The starting design is a 113-residue nanobody modelled against an HTH domain-containing protein from Clostridium chauvoei, possibly just one domain of it.

Target sequence: MTGRVLIILRILSDKKIHTLEELSYKSEIPSSTIRRYINSFKDFGVEIESTRGPYGGYILKKFYYM

Starting nanobody: QVQLQESGGGLVQPGGSLRLSCAASGTVFSFVLSGWYRQAPGKERELVASIIGGGLTYYAESVEGRFTISRDNVKNTLYLQMNSLKPEDTAMYYCRDIYITSWGQGTQVTVSS

Co-folded model of the target and the binder:
């Protein structure tokens, strides 16, 4: 529920590339929902990059820490 | 339906401080990934600061070191402490959370020299 966004961010917090399928498997959240969350994250300054190719996926680039 | 209400704006001199508040109406709501935005006349709305989970934060370069975003989980309230205010900070300020997509009416901050 409200914690689903936090689950995705926790998986991404290792700063490694994760495929959408891997994110879905690890979180038990449907891929379409994860894609929607990732698209929304940029509106809040959460920098996630997507990369293509056989080793592609999503990678968290930066949370700014004070 | 949960609504967010901004407050705490006002008229202040350069160098002054204001604290903005964002309160949720309704019985139960928890901020998850939340942000403050501002819009000056004739400009696009821009993200000023955001906060997530255990207190990880983001700040726009123009406000870093001067503004602090925080939340009070007991009062279920989001705050923006604004210090060292400048005329370019003049704008209508809005809050959002990732689960609340509607904009409130905002709170006006005016910094006049």
């Amino acid at each position: 529920m409200t914690g689903r966004v936090l689950i995705i961010l926790r998986i991404l917090s290792d700063k490694k590339i994760h495929t959408l399928e891997e994110l879905s498997y690890k979180s038990e959240i449907p891929s379409s929902t994860i894609r929607r969350y990732i698209n929304s994250f940029k509106d809040f300054g959460v920098e996630i990059e997507s990369t293509r190719g056989p080793y592609g996926g999503y990678i968290l680039k930066k949370f700014y820490y004070m | 339906q949960v609504q967010l209400q901004e407050s705490g704006g006002g008229l202040v001199q350069p160098g002054g401080s204001l604290r903005l508040s964002c309160a949720a109406s309704g019985t139960v709501f928890s901020f998850v990934l939340s942000g403050w935005y501002r819009q000056a006349p004739g400009k696009e709305r821009e993200l000023v600061a955001s906060i997530i989970g255990g207190g990880l934060t983001y700040y726009a370069e123009s406000v870093e070191g001067r503004f602090t975003i925080s939340r009070d989980n007991v009062k279920n309230t989001l705050y923006l402490q604004m210090n060292s205010l400048k005329p370019e900070d003049t704008a209508m300020y809005y809050c959002r959370d990732i689960y609340i997509t509607s904009w409130g009416q905002g709170t006006q901050v005016t910094v006049s020299s």

Numbering runs sequentially along each chain, not by an antibody scheme. All structures and binding effects here come from computation, not experiment.

The nanobody sits on a largely hydrophobic face. In CDR1, V32 meets target T2, V5 and L6, while L33 meets target F41, F44 and V46. CDR2 covers target L6, L9 and F63 to Y65. In CDR3, I98 lies among target V5, S40, F41 and F44, and Y99 hydrogen-bonds to the backbone of target M1 and T2. The binder's framework Y37 bonds to the backbone of target D43.

Each mutant is compared with the parent, the best design up to that point.

## Mutant 1: position 52

Q: Briefly, what does I52→L do to predicted binding?

A: Essentially nothing. In CDR2, leucine touches target L6, L9 and F63 just as isoleucine does. The two are equally large and nonpolar, and this patch seems to accept either shape. The parent keeps isoleucine.

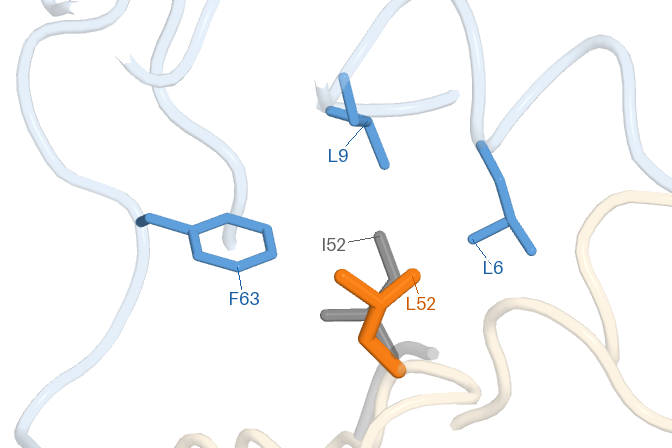
I52→L beside target L6, L9 and F63, with the old side chain gray, the new one orange and target residues blue. Dashes in these pictures mark polar contacts in a single prediction; the text follows the consensus of the predictions, so the two can differ.

## Mutant 2: positions 33 and 56

Q: Does L33→M + L56→P weaken or strengthen the modelled grip?

A: It strengthens it, and both substitutions carry forward. M33 keeps target F41 and F44 and trades V46 for V5 and L9, plausibly because its flexible chain reaches farther between the helices. P56, in CDR2, keeps target F63 but releases Y65. Binder R96 leaves target F44 and forms a salt bridge with D43, while binder V32 loses target V5. Neither substitution can be credited alone.

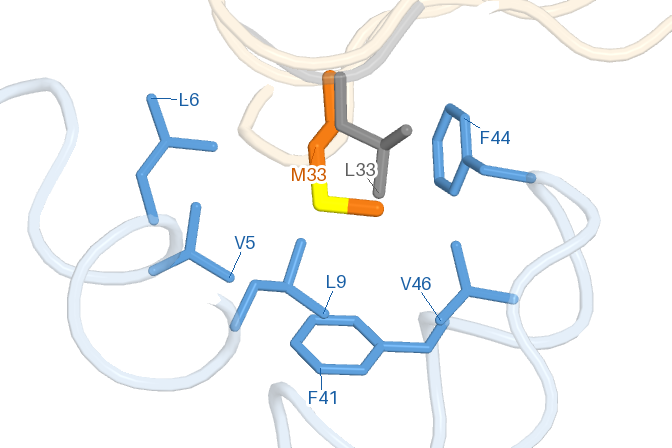
L33→M with target V5, L6, L9, F41, F44 and V46.

## Mutant 3: positions 53, 59 and 99

Q: Would G53→L + Y59→D + Y99→W be expected to outcompete the parent?

A: No, it would plausibly lose. CDR2 positions 53 and 59 only graze the target, before and after. In this parent, Y99 touches target T2, V5 and Y37 and bonds to the V5 backbone. Tryptophan loses that bond and exchanges T2 for M1. Its bulk may fit poorly, though replacing glycine or adding a charge could also be costly.

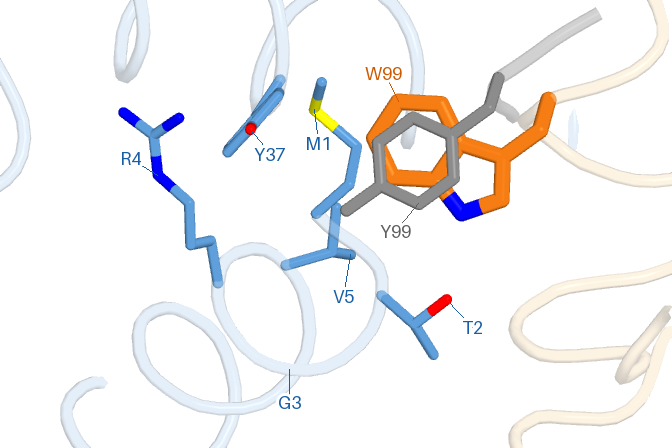
Y99→W near target M1, T2, V5 and Y37.

## Mutant 4: positions 50, 58 and 97

Q: Is S50→N + Y58→L + D97→E positive, negative or null for predicted affinity?

A: Positive, most likely, and this becomes the parent. In CDR2, N50 gives up serine's bond to the target F44 backbone but lies against F44 and Y65. L58 keeps target Y64 and adds Y65, which binder I52 also reaches. E97 stays peripheral in CDR3. Binder M33 gains target L6 and R96 regains F44, while binder L47 and I98 lose F44 and S40 respectively. Closer packing around target Y65 may explain the joint gain.

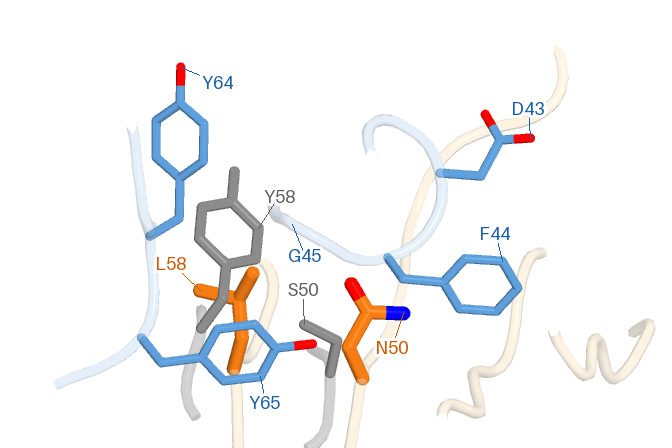
S50→N + Y58→L with target F44, G45, Y64 and Y65.

## Mutant 5: position 34

Q: In short, how does S34→A affect computed binding?

A: It impairs it. Either CDR1 side chain only brushes target F44, so direct contacts offer no explanation. Nearby, binder M33 loses target L6, and N50 trades its packing against target F44 and Y65 for a bond to the F44 backbone. The serine hydroxyl may help position its neighbours.

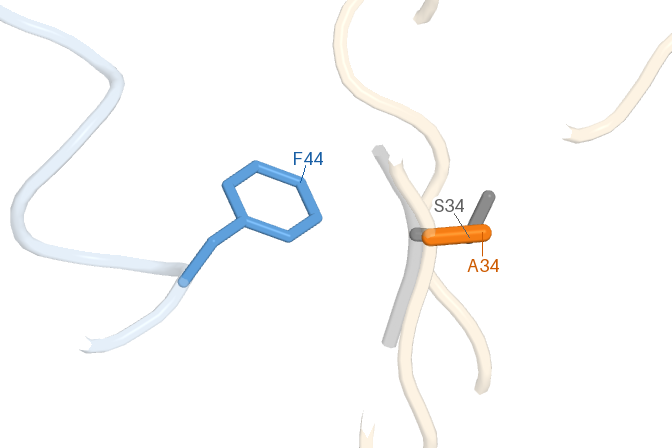
S34→A beside target F44.

## Mutant 6: positions 34, 58 and 99

Q: Is the hold expected to loosen or tighten with S34→V + L58→F + Y99→M?

A: It loosens greatly. V34 stays at the margin, F58 loses target Y64, and M99 loses target V5 along with tyrosine's bonds to the T2 and V5 backbone. Binder M33 again leaves target L6. All three new side chains are hydrophobic, but that does not ensure a fit, and the blame cannot be divided.

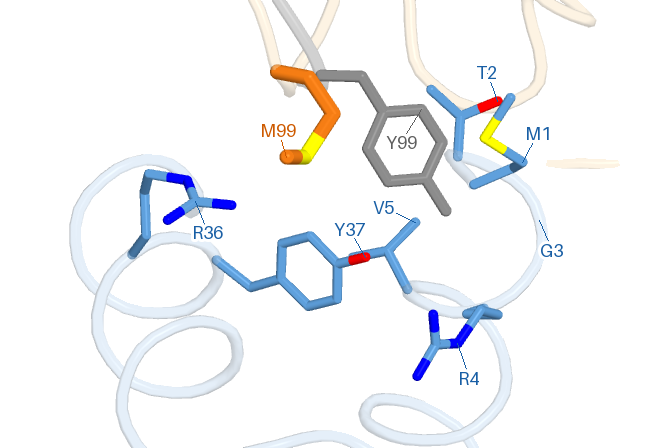
Y99→M near target T2, V5, R36 and Y37.

## Mutant 7: positions 58, 96 and 99

Q: Would L58→R + R96→Y + Y99→R beat the parent in the model?

A: No, it would plausibly lose by far. No reliable complex emerges, so its contacts are unknown. Tyrosine cannot reproduce R96's salt bridge to target D43, and the arginines put charge where the parent meets target Y64, Y65, V5 and Y37. Any of these could be responsible.

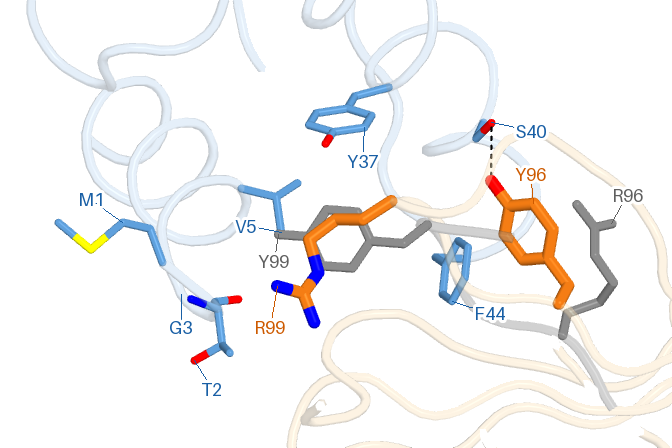
Y99→R + R96→Y with target T2, V5, Y37, S40 and F44.

## Mutant 8: position 97

Q: How does E97→N rate for predicted affinity?

A: Negative, most likely. Both side chains make only glancing contact with target F44. Yet binder M33 loses target V5 and L6, and N50 swaps packing against target F44 for a backbone bond. Shortening the side chain and removing its charge may shift CDR3, but the local contacts do not show how.

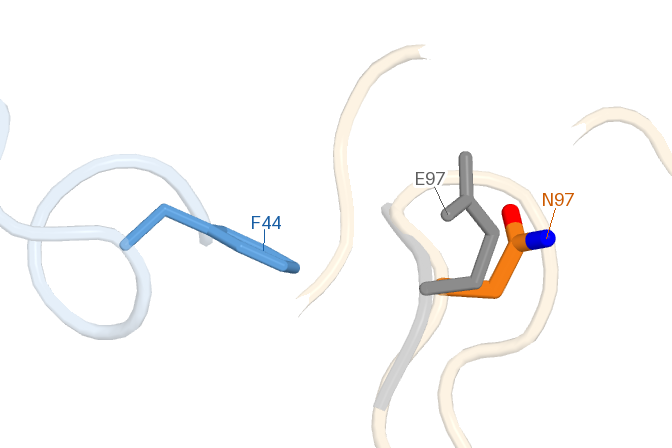
E97→N beside target F44.

## Mutant 9: position 50

Q: Briefly, what happens to predicted binding with N50→Q?

A: It is severely impaired. Glutamine bonds to the target F44 backbone, and the main chain at binder 50 and 58 bonds to target Y65. However, binder M33 loses target V5, L6 and F41, picking up F63 instead. One extra methylene seems to unseat the hydrophobic centre, and new hydrogen bonds do not compensate.

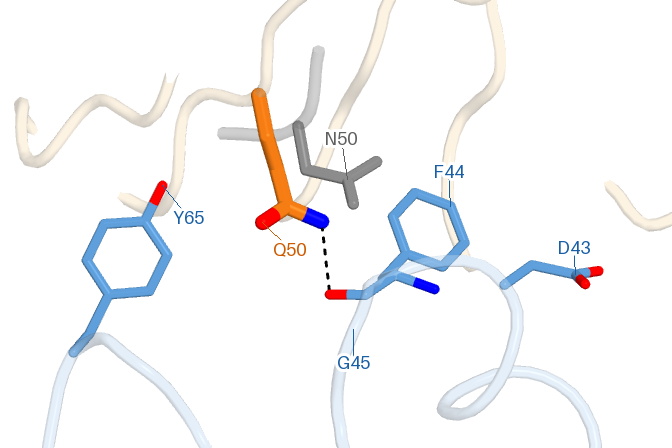
N50→Q with target D43, F44, G45 and Y65.

## Mutant 10: positions 34, 52 and 58

Q: Does S34→W + I52→V + L58→I weaken or strengthen the computed grip?

A: It weakens it sharply, and the model cannot place the binder with confidence. Tryptophan may crowd serine's small site. Valine shortens a side chain that meets target L9, F63 and Y65, and isoleucine moves the branch point beside target Y64. These remain untested suspects.

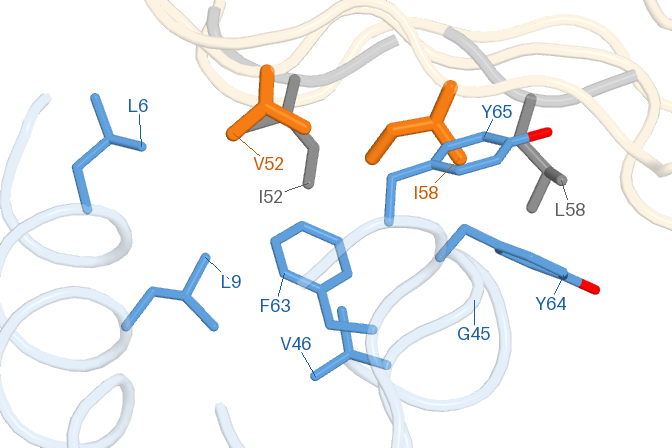
I52→V + L58→I with target L9, F63, Y64 and Y65.

## Mutant 11: positions 35 and 58

Q: Is G35→Y + L58→Y predicted to outcompete the parent?

A: No, it would plausibly fall far behind, and its placement is uncertain. Binder G35, in CDR1, sits just within reach of target F44 and may leave no room for a ring. Y58 was accommodated in the starting design, making position 35 the likelier culprit, though the surroundings have since changed.

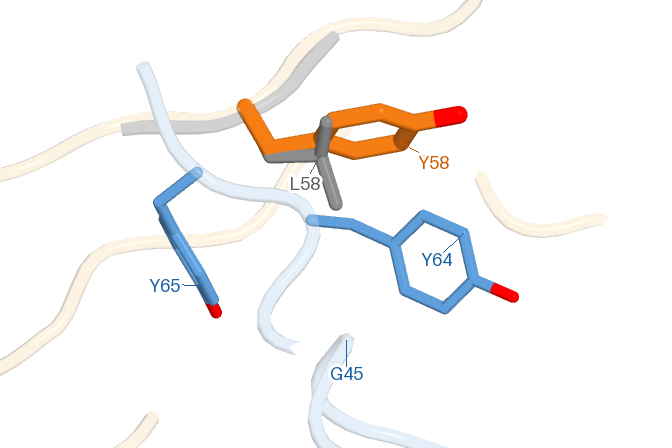
L58→Y overlaid on the parent's pose, with target G45, Y64 and Y65.

## Mutant 12: positions 50, 56 and 99

Q: Is N50→S + P56→G + Y99→D positive, negative or null for modelled affinity?

A: Strongly negative, most likely. S50 bonds to the target F44 backbone, but binder positions 50, 52 and 56 all withdraw from target Y65, and M33 loses L6. D99 leaves target V5, keeps a bond to the T2 backbone and adds one to target Y37. Reduced cover on target Y65 and a floppier CDR2 are plausible costs, while aspartate's own effect is hidden.

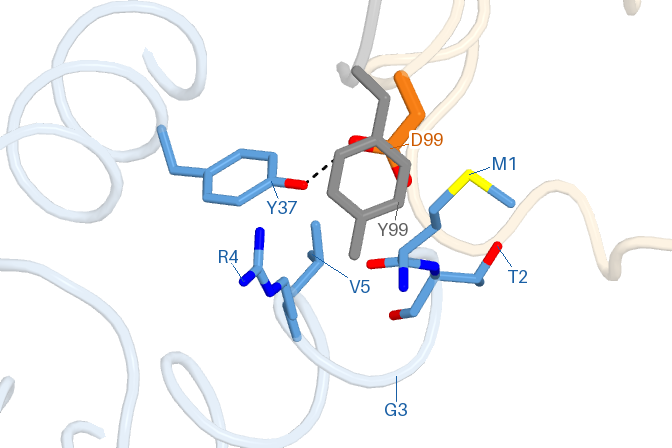
Y99→D near target M1, T2, V5 and Y37.

## Mutant 13: position 99

Q: In brief, what does Y99→F do to computed binding?

A: Little or nothing, so the parent stands. Phenylalanine touches target T2, V5 and Y37 without tyrosine's bonds to the backbone, and binder I98 loses target V5. The hydroxyl apparently brings little net benefit, perhaps because its bonds only repay the cost of leaving water.

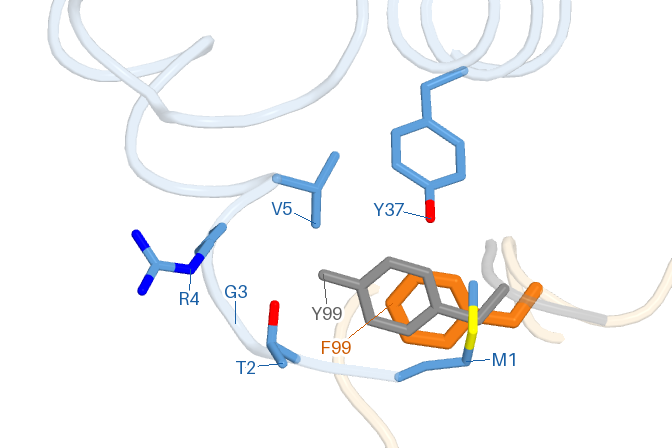
Y99→F near target T2, V5 and Y37.

## Mutant 14: position 99

Q: Does Y99→N loosen or tighten the predicted hold?

A: It tightens it greatly, and N99 carries forward. Asparagine gives up target V5 but hydrogen-bonds to both the target T2 backbone and target Y37, resting against each. Binder I98 also regains target S40. A compact, neutral amide can donate and accept hydrogen bonds, which seems to suit this edge better than a ring.

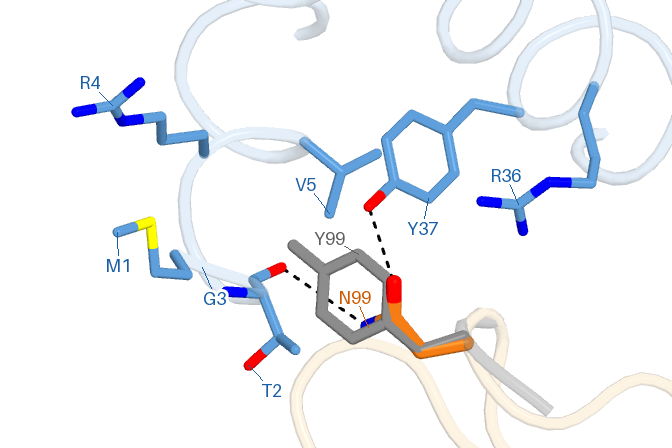
Y99→N near target T2, V5, R36 and Y37.

## Mutant 15: position 50

Q: Would N50→D be expected to outcompete the parent?

A: No, it would plausibly lose heavily, with no dependable pose. In this parent, N50 lies against target F44 and Y65 and bonds to the G45 backbone. Aspartate has nearly the same shape but no side-chain hydrogen to donate, and its charge is probably costly to bury between aromatic rings.

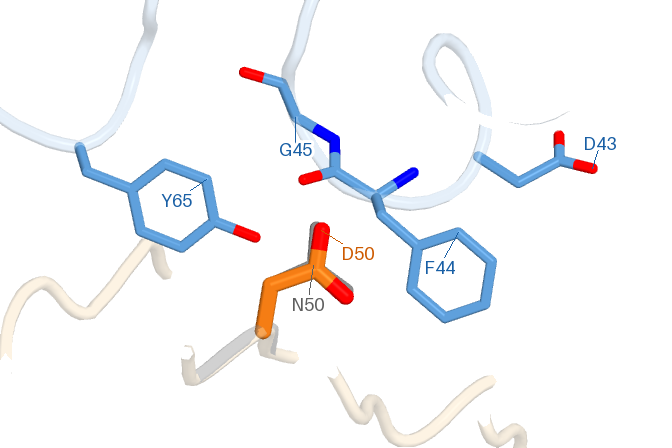
N50→D overlaid on the parent's pose, with target D43, F44, G45 and Y65.

## Mutant 16: positions 33, 52 and 58

Q: How does M33→L + I52→L + L58→Y rate for predicted affinity?

A: Strongly negative, most likely. L33 keeps target F41 and F44 and adds Y65, but loses V5, L6 and L9. L52 picks up target L6, Y58 keeps leucine's partners, and binder R96 loses its salt bridge. Since I52→L was neutral earlier, methionine's lost reach is a reasonable suspect, though it is not isolated.

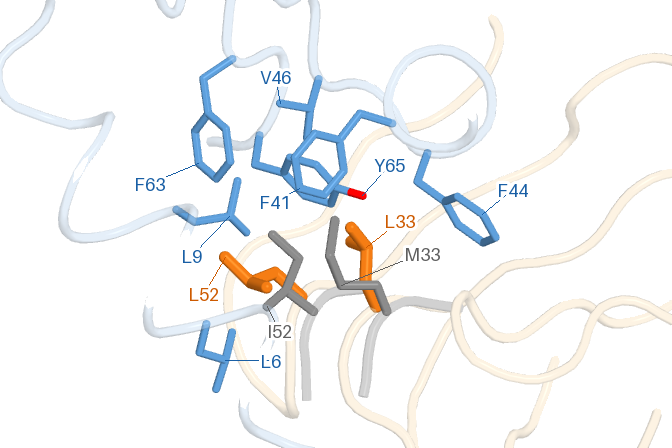
M33→L + I52→L with target L6, L9, F41, F44, F63 and Y65.

## Mutant 17: positions 52 and 98

Q: Briefly, what is the modelled effect of I52→T + I98→F on binding?

A: It is badly impaired, and no trustworthy complex forms. In the parent, I98 nestles among target V5, Y37, S40, F41 and F44, where a ring may not fit. Threonine also brings a polar group to a position facing target F63 and Y65. Either could disrupt the interface.

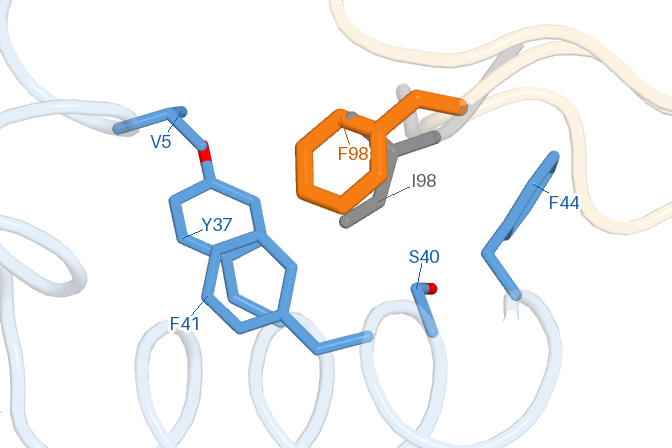
I98→F with target V5, Y37, S40, F41 and F44.

## Mutant 18: position 99

Q: Does N99→D weaken or strengthen the predicted grip?

A: It weakens it. Aspartate keeps the bond to target Y37 and gains a salt bridge with target R36, but leaves T2. Binder R96 loses its bridge to target D43, and M33 loses L6. The new ion pair apparently does not repay those losses.

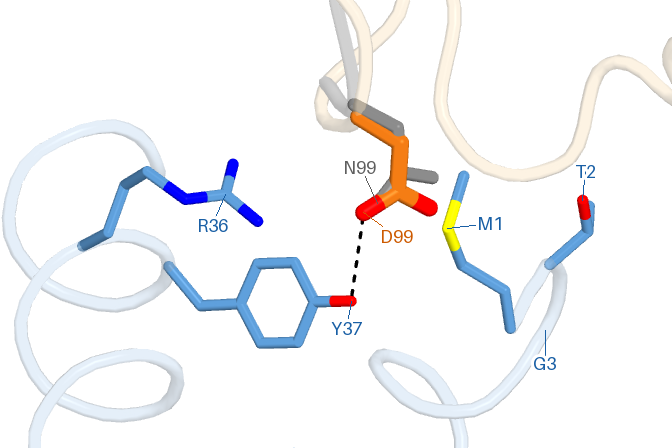
N99→D near target T2, R36 and Y37.

## What the target wants

The best design is mutant 14, which carries L33→M + S50→N + L56→P + Y58→L + D97→E + Y99→N. It has a confidently modelled interface and is predicted to bind far better than the start.

Final nanobody: QVQLQESGGGLVQPGGSLRLSCAASGTVFSFVMSGWYRQAPGKERELVANIIGGGPTLYAESVEGRFTISRDNVKNTLYLQMNSLKPEDTAMYYCREINITSWGQGTQVTVSS

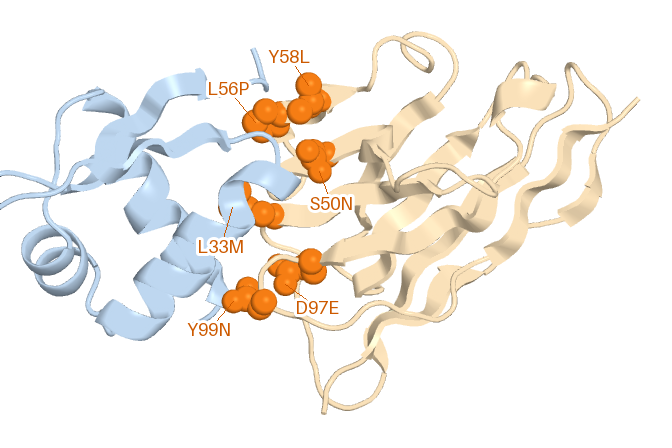
The final complex, with the target pale blue, the binder pale orange and side chains that differ from the start as orange spheres.

The predictions favor aliphatic side chains in the centre: binder M33 spanning target V5, L6, L9, F41 and F44, with I98 and V32 alongside. M33's contact with target L6 disappears in many weaker mutants. Binder I52, P56 and L58 cover target F63 to Y65, although their individual contributions are unresolved.

They also favor short, neutral amides at binder 50 and 99, bonding to the target G45 backbone and to target T2 and Y37 respectively. Aspartate does worse at both, as does the longer glutamine at 50. Target D43 is held by binder R96 and framework Y37.

Binder S34 and E97 appear worth keeping despite their scant contact. The predictions disfavor combinations that put large rings at binder 34, 35 or 98, and changes that win a hydrogen bond or salt bridge while disturbing the hydrophobic centre.